Mutating a minibinder against a CBS domain-containing protein

The target is a CBS domain-containing protein from Myxococcia.

Target sequence: MTPVLVRHIMSSPVVTFFAEQTLPHAEDVMRFKHHRHLPVIDDDNRLVGLITHRDLLRAQPSTLIGLSESERRARQADVRVDQIMERQIWTVGLETLASVAGCTLLDHKYGCLPVVDDDRRLVGIVTERDYLRFAIKMLQLHDPDGVMPT

Starting binder sequence: HMTGEERAAEKVRLRKKLARLGKEYGTVAFLFGQYLKELVEDGDETAIPRLKQAIKDMENLAAQMKEVIEKLAQ

The two are predicted to dock like this:
Amino acid sequence: MTPVLVRHIMSSPVVTFFAEQTLPHAEDVMRFKHHRHLPVIDDDNRLVGLITHRDLLRAQPSTLIGLSESERRARQADVRVDQIMERQIWTVGLETLASVAGCTLLDHKYGCLPVVDDDRRLVGIVTERDYLRFAIKMLQLHDPDGVMPT
Amino acid sequence: HMTGEERAAEKVRLRKKLARLGKEYGTVAFLFGQYLKELVEDGDETAIPRLKQAIKDMENLAAQMKEVIEKLAQ
Repeated sequence: MTPVLVRHIMSSPVVTFFAEQTLPHAEDVMRFKHHRHLPVIDDDNRLVGLITHRDLLRAQPSTLIGLSESERRARQADVRVDQIMERQIWTVGLETLASVAGCTLLDHKYGCLPVVDDDRRLVGIVTERDYLRFAIKMLQLHDPDGVMPT
Repeated sequence: HMTGEERAAEKVRLRKKLARLGKEYGTVAFLFGQYLKELVEDGDETAIPRLKQAIKDMENLAAQMKEVIEKLAQ
């Protein structure tokens, strides 16, 4: 029996950010690409942080509540990603068992695990959606013929 | 002033910086396209300040990339 590994189910390529980029840009990329997480990398493609939608919400000072979106964005235009990103990041490797990574995802509140190689370079991300996609594919293999969409 | 080894190390750093700046430019260009779509297709005029800022950001990134390229050419 051949085990299923993280590299078999992970998402790649990954949309990433750099520390110098701004909060409004990160918000807009998450909105337009429908992502709830953005890994942050350095010039060597090494993982240095992670921004989640939850982190963006927690970065809203109470003094900004009640402002229009335009006013809020104007006050936050120079806030850098490295000022809000999570630095204590759970990661997995390419050869990590998919079952182990899945258990880790269930224990975490963020719903994603960045995948790094031996040099700590970001090579992918694994999310709950990747497991759902994998599970759907496995269910379809056992479906009667003629159920699959063309 | 610089040794051959120091120049080679500086060129490596400059190439990595150029790659980063190019990726940042690509992000801003993507956002510009999305804001433009919101203005043209949805009539959302709140996109106009974002379009202006995206243009300014791309100009700044282009200036930085030009500077790095000139240093690499030395």

All structures and effects on binding described here are computer predictions, not measurements.

Round 1 mutates the binder's lysine 23 to methionine, phenylalanine 32 to tyrosine, glutamine 34 to glutamate and valine 68 to threonine. Lys23 rests on the target's Phe18 and Gln34 on the target's Phe32, while the other two make no lasting contact. The set is predicted to be harmless but no help, so the starting design remains the current lead. Met23 and Glu34 lean on the same rings as before, which suggests that these contacts depend more on the side chains' carbon stems than on their tips.

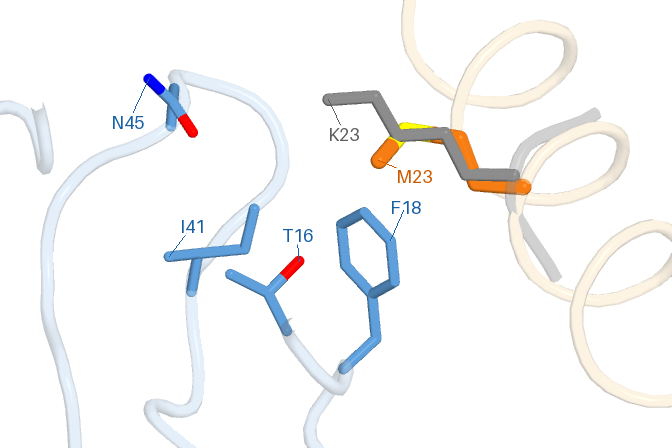
Lysine 23 to methionine near the target's Phe18, with the old side chain gray, the new one orange and target residues blue. Only one of the repeated predictions is pictured each time, with dashes for its possible hydrogen bonds; the description keeps to bonds found in a majority of the models.

Round 2 changes arginine 50 to tyrosine. On the binder's second helix, Arg50 lies against the target's Arg73, close to the positive charges of both that residue and the target's Arg31. The mutation is expected to reduce affinity sharply and is dropped. No reliable bound structure emerges. Removing a repulsion might seem useful, and the contacts do not explain the loss.

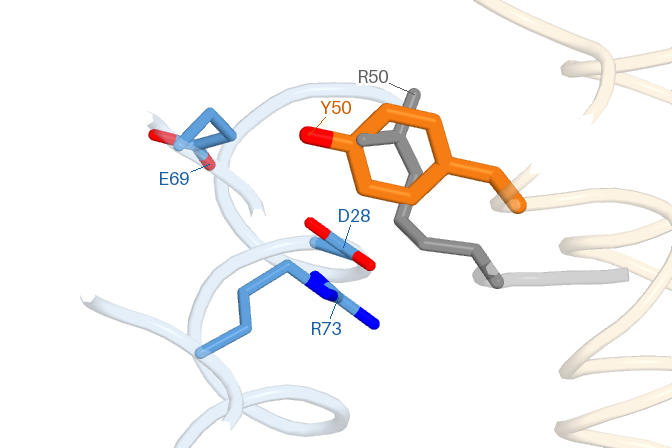
Arginine 50 to tyrosine, with the target's Asp28, Glu69 and Arg73.

Round 3 combines arginine 20 to phenylalanine, threonine 27 to tryptophan, phenylalanine 30 to aspartate and glutamine 34 to valine, all on the first helix. On the target, Arg20 forms salt bridges with Glu20 and Asp43 and lies against Phe18; Thr27 touches Phe17, Phe30 meets Phe32 and Lys33, and Gln34 meets Phe32. Binding is predicted to weaken greatly, and the set is discarded. The complex cannot be modelled with confidence. Lost charge pairs, crowding or lost aromatic packing could each be responsible.

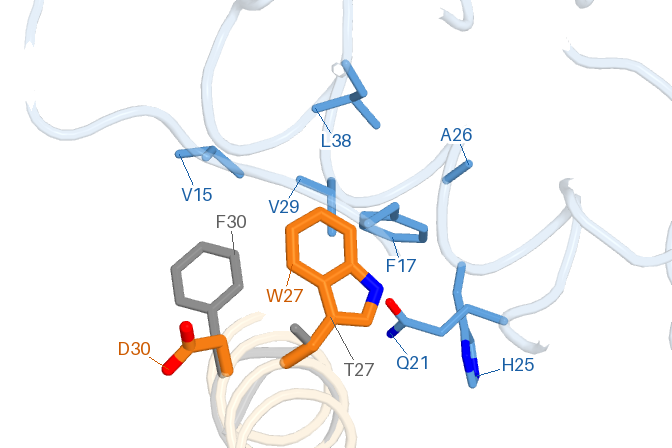
Threonine 27 to tryptophan and phenylalanine 30 to aspartate, overlaid on the lead's pose near the target's Phe17, His25 and Val29.

Round 4 changes only phenylalanine 30 to isoleucine, replacing the ring that sits against the target's Phe32 and Lys33. This is computed to be highly unfavorable, so Phe30 stays. The variant has no dependable placement on the target. Isoleucine is hydrophobic too, but its shorter, branched shape probably cannot cover the same surface.

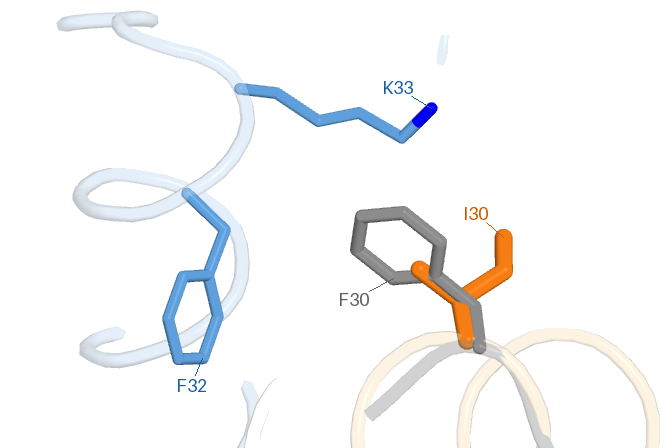
Phenylalanine 30 to isoleucine, overlaid on the lead's pose beside the target's Phe32 and Lys33.

Round 5 takes glutamine 34 to tyrosine, where the glutamine touches the target's Phe32. The change is predicted to impair binding severely and is not kept. Its contacts cannot be read reliably. Since glutamate was tolerated here in round 1, the site may suit a slender, flexible side chain better than a bulky ring.

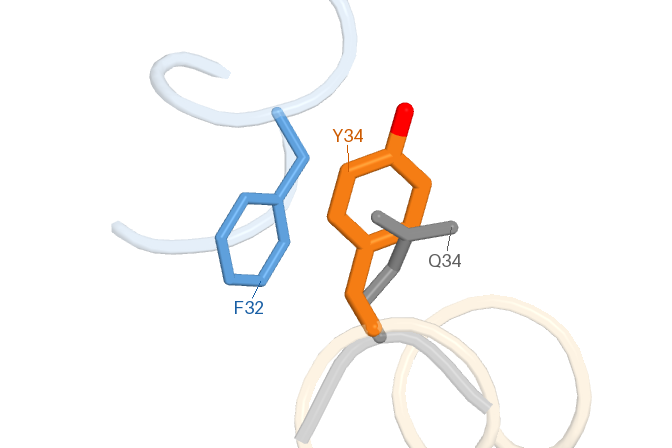
Glutamine 34 to tyrosine beside the target's Phe32.

Round 6 mutates phenylalanine 30 to leucine, again at the contact with the target's Phe32 and Lys33. A large drop in affinity is expected, and the current lead stands. As with isoleucine, the binding arrangement is uncertain. Together these results suggest that hydrophobicity alone is insufficient: a flat ring can meet both another ring and the stem of a lysine.

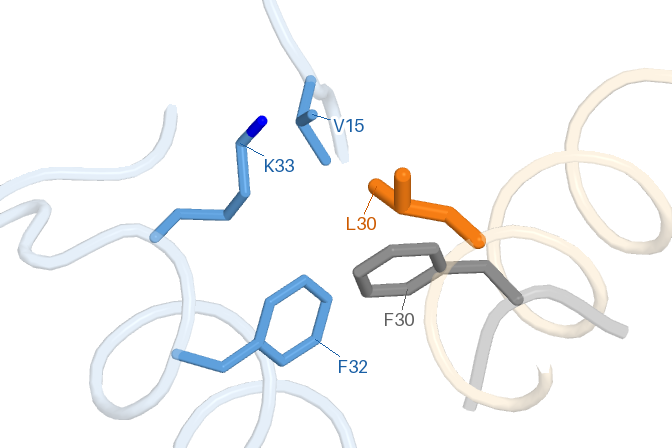
Phenylalanine 30 to leucine, with the target's Val15, Phe32 and Lys33.

Round 7 changes lysine 17 to glutamate. This binder lysine only grazes the target's Asp43. The mutation is predicted to be harmful and is left behind. There is no trustworthy structure to inspect, but a negative charge near the target's acidic loop is a plausible cause. Charges can matter even where direct contact is slight.

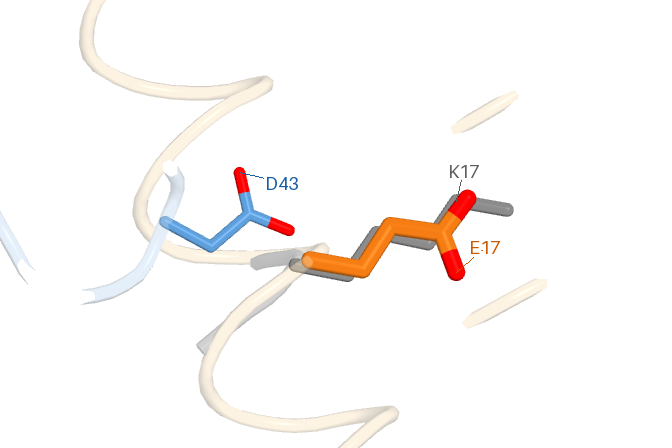
Lysine 17 to glutamate near the target's Asp43.

Round 8 trims leucine 31 to alanine. The binder's Leu31 nestles among His25, Asp28, Val29 and Phe32 on a target helix. Predicted binding weakens dramatically, so the leucine is retained. The variant finds no convincing pose, probably because a lone methyl group leaves much of this hollow empty.

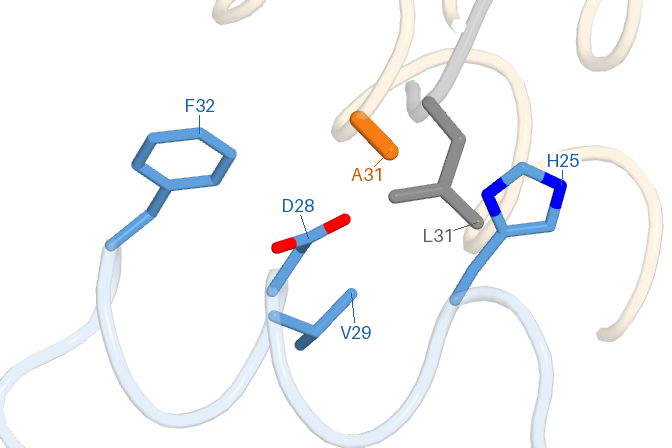
Leucine 31 to alanine among the target's His25, Asp28, Val29 and Phe32.

Round 9 brings together lysine 17 to arginine, arginine 20 to lysine, glutamate 38 to leucine and aspartate 57 to glutamate. On the target, Lys17 brushes Asp43, Arg20 pairs with Glu20 and Asp43, Glu38 pairs with Arg31 and touches Phe32, and Asp57 hydrogen-bonds to His25. The combination is computed to be unfavorable and is set aside. Its structure is uncertain. Leu38 cannot form a salt bridge, and the other swaps alter reach despite keeping charge, so no single culprit can be named.

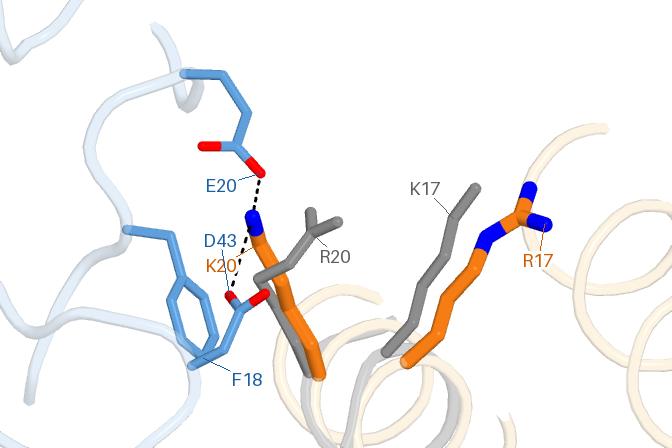
Arginine 20 to lysine and lysine 17 to arginine, with the target's Phe18, Glu20 and Asp43.

Round 10 introduces lysine 16 to phenylalanine, arginine 20 to valine, leucine 31 to tryptophan and aspartate 57 to serine. Lys16 forms a salt bridge with the target's Asp44, next to Arg20's acidic partners; Leu31 fills the helical hollow, and Asp57 bonds to the target's His25. These mutations are expected to reduce affinity greatly, and none is adopted. No credible complex results. The acidic loop loses positive partners and tryptophan may overfill the hollow, but these effects cannot be separated.

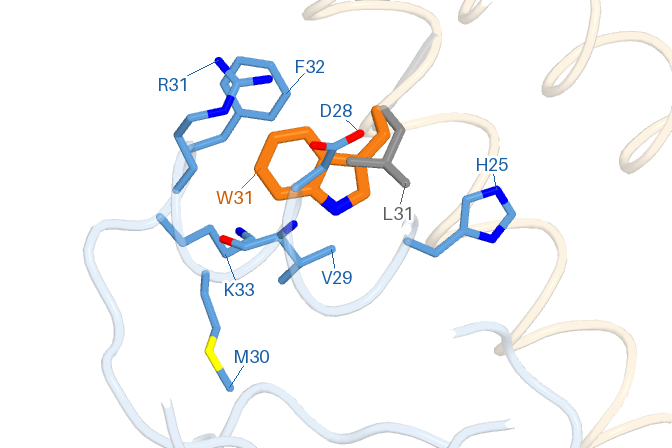
Leucine 31 to tryptophan, overlaid on the lead's pose among the target's His25, Asp28, Val29 and Phe32.

Round 11 changes arginine 20 to alanine, removing the side chain that reaches the target's Phe18, Glu20 and Asp43. On its own, this is predicted to be very harmful, and Arg20 stays. The docking is unreliable, likely because alanine supplies neither the charge for the acids nor the long stem for the ring.

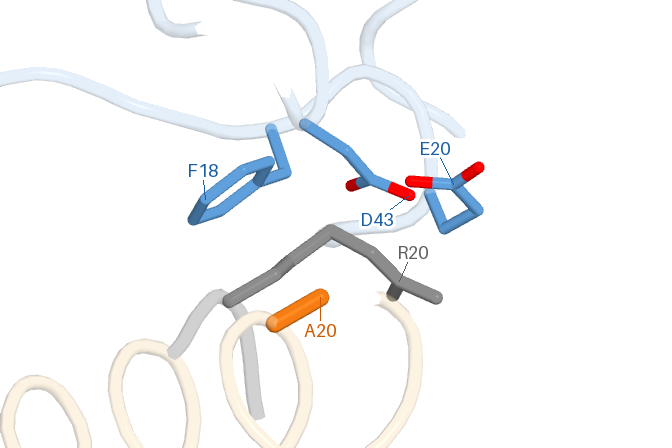
Arginine 20 to alanine, with the target's Phe18, Glu20 and Asp43.

Round 12 tests lysine 16 to methionine, lysine 23 to isoleucine, glutamate 24 to aspartate and arginine 50 to glutamine. On the target, Lys16 pairs with Asp44, Lys23 touches Phe18, Glu24 touches Gln21 near the like-charged Glu20, and Arg50 sits by Arg31 and Arg73. The group is predicted to impair binding badly and goes no further. Without a dependable structure, the lost Lys16 salt bridge is only one candidate cause.

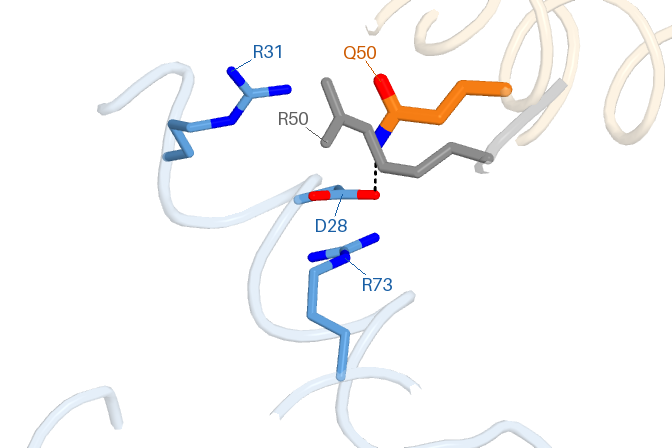
Arginine 50 to glutamine, with the target's Asp28, Arg31 and Arg73.

Round 13 mutates glutamate 24 to methionine. The binder's Glu24 rests against the target's Gln21, with its negative charge near that of the target's Glu20. This mutation is predicted to strengthen binding substantially, and the variant becomes the current lead. Met24 keeps the Gln21 contact and also settles against the target's Phe18 and Glu20. It probably helps both by removing a repulsion and by laying a flexible, nonpolar chain against an aromatic ring.

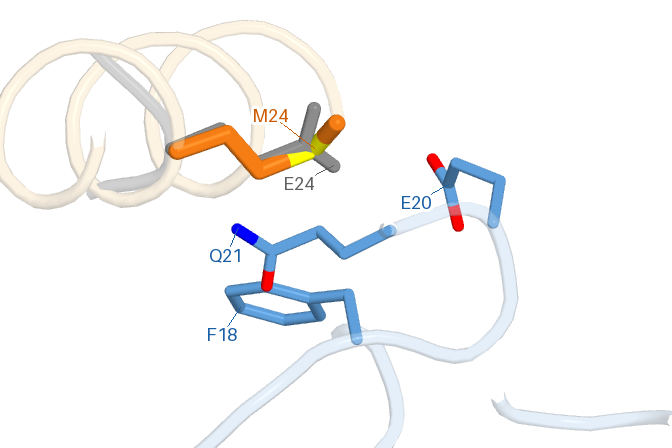
Glutamate 24 to methionine, with the target's Phe18, Glu20 and Gln21.

Round 14 changes arginine 20 to methionine in the new lead, where Arg20 still touches the target's Phe18 and pairs with its Glu20 and Asp43. The swap is expected to reduce affinity and is not carried forward. Met20 still packs against Phe18 and Asp43, but the salt bridges are gone. The binder's Lys16 gains packing with the target's Asp44, while Met24 loses touch with Glu20. A long stem thus seems to do only part of arginine's job.

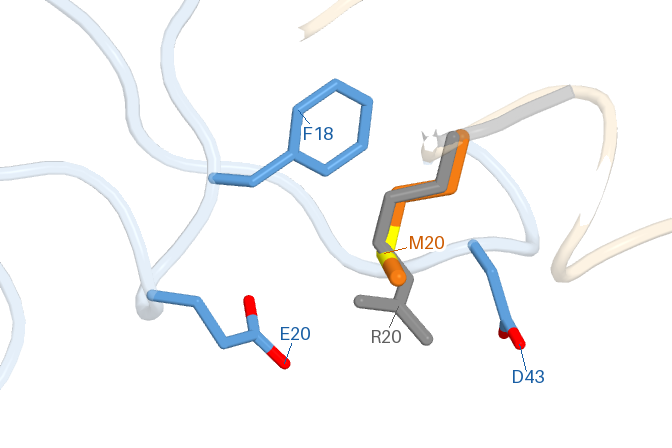
Arginine 20 to methionine, with the target's Phe18, Glu20 and Asp43.

Round 15 combines arginine 20 to glutamine, threonine 27 to isoleucine, phenylalanine 30 to arginine and glutamine 34 to glutamate. Arg20 holds the target's Glu20 and Asp43, Thr27 touches its Phe17, and both Phe30 and Gln34 meet its Phe32. The result is computed to be strongly unfavorable, leaving the lead unchanged. No clear binding mode appears. Losing Arg20 and Phe30 is the likely problem, since each was costly to replace alone.

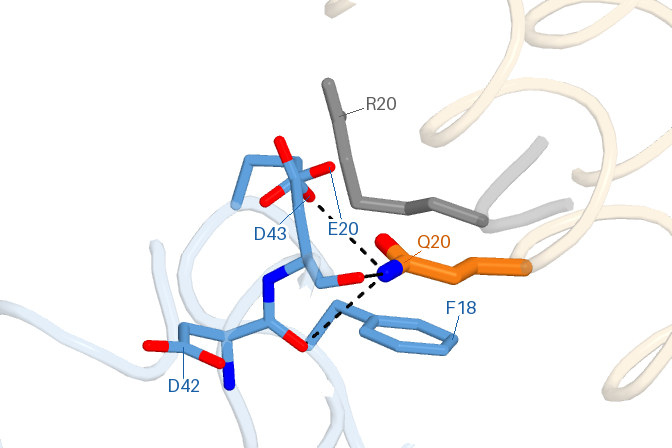
Arginine 20 to glutamine, with the target's Phe18, Glu20, Asp42 and Asp43.

Round 16 makes arginine 7 to isoleucine, glutamine 34 to glutamate, glutamine 53 to arginine and glutamate 59 to lysine. Of these, only Gln34 steadily touches the target, at Phe32. The set is expected to enhance affinity, and all four mutations join Met24 in the current lead. From the second helix, Arg53 forms a salt bridge with the target's Asp78 and a hydrogen bond to the backbone of its Ala77. Glu34 still rests on Phe32, Ile7 and Lys59 make no lasting contact, and Arg50 no longer packs against the target's Arg73. Arginine's reach and charge make Arg53 the likeliest source of the gain, though it is not tested alone.

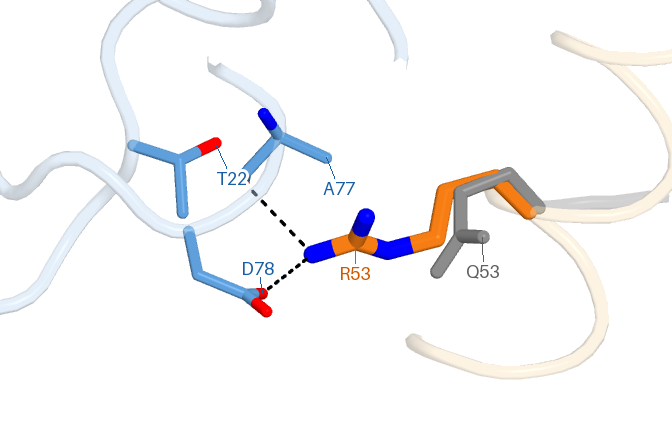
Glutamine 53 to arginine, with the target's Thr22, Ala77 and Asp78.

Round 17 applies lysine 16 to leucine, arginine 20 to histidine, arginine 50 to tyrosine and arginine 53 to tyrosine. On the target, Lys16 pairs with Asp44, Arg20 with Glu20 and Asp43, and Arg53 with Asp78, while Arg50 lies near Arg31 and Arg73. Binding is predicted to weaken drastically, and the set is dropped. The pose is uncertain. Stripping positive partners from the target's acidic loops probably contributes, as may Tyr50, which was unfavorable alone.

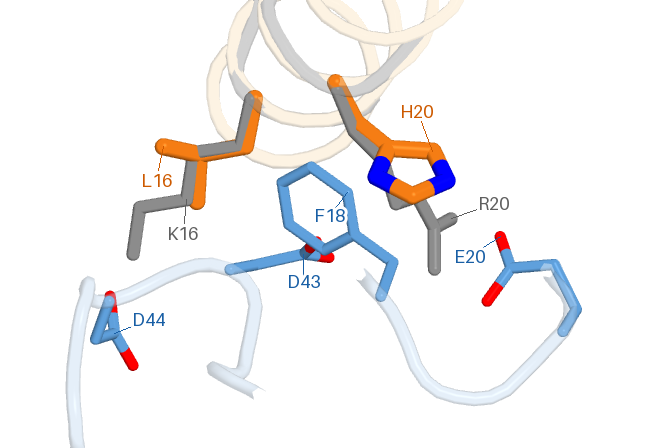
Arginine 20 to histidine and lysine 16 to leucine, overlaid on the lead's pose with the target's Phe18, Glu20, Asp43 and Asp44.

The best design overall is the lead from round 16, carrying Ile7, Met24, Glu34, Arg53 and Lys59. Its interface is modelled with confidence, and it is predicted to bind much more strongly than the starting design.

Final binder sequence: HMTGEEIAAEKVRLRKKLARLGKMYGTVAFLFGEYLKELVEDGDETAIPRLKRAIKDMKNLAAQMKEVIEKLAQ

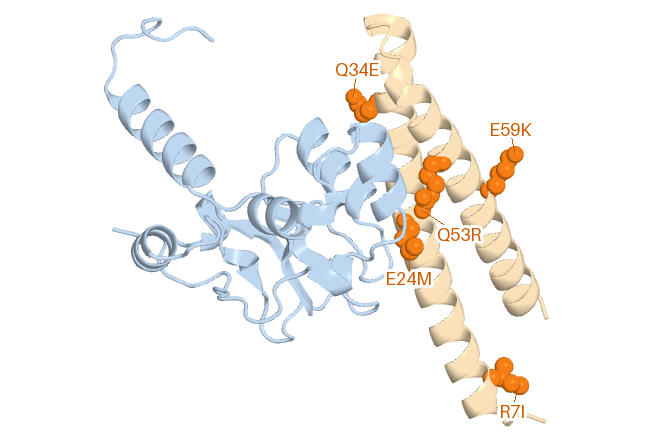
The whole final complex, with the target pale blue, the binder pale orange and the side chains that differ from the start as orange spheres.

Against this target, the predictions favor positive side chains facing the acidic loops. Binder position 20 has the clearest need, for an arginine that pairs with the target's Glu20 and Asp43 while lying on Phe18. Lys16 serves the target's Asp44, and Arg53 appears to add a hold on Ala77 and Asp78. Acids at binder positions 17 and 24 are best avoided, and a nonpolar methionine at 24 gives the largest predicted gain.

Along the target's helix, the predictions favor closely fitted packing: an aromatic ring at binder position 30, leucine at 31, and a slender glutamine or glutamate at 34. The binder's Tyr35, Glu38 and Asp57 make polar contacts with the target's Asp28, Arg31 and His25 respectively, though their individual worth is untested. Also avoid aliphatic replacements for Phe30, shrinking Leu31, removing the charge of Arg20, and tyrosine at 34 or 50.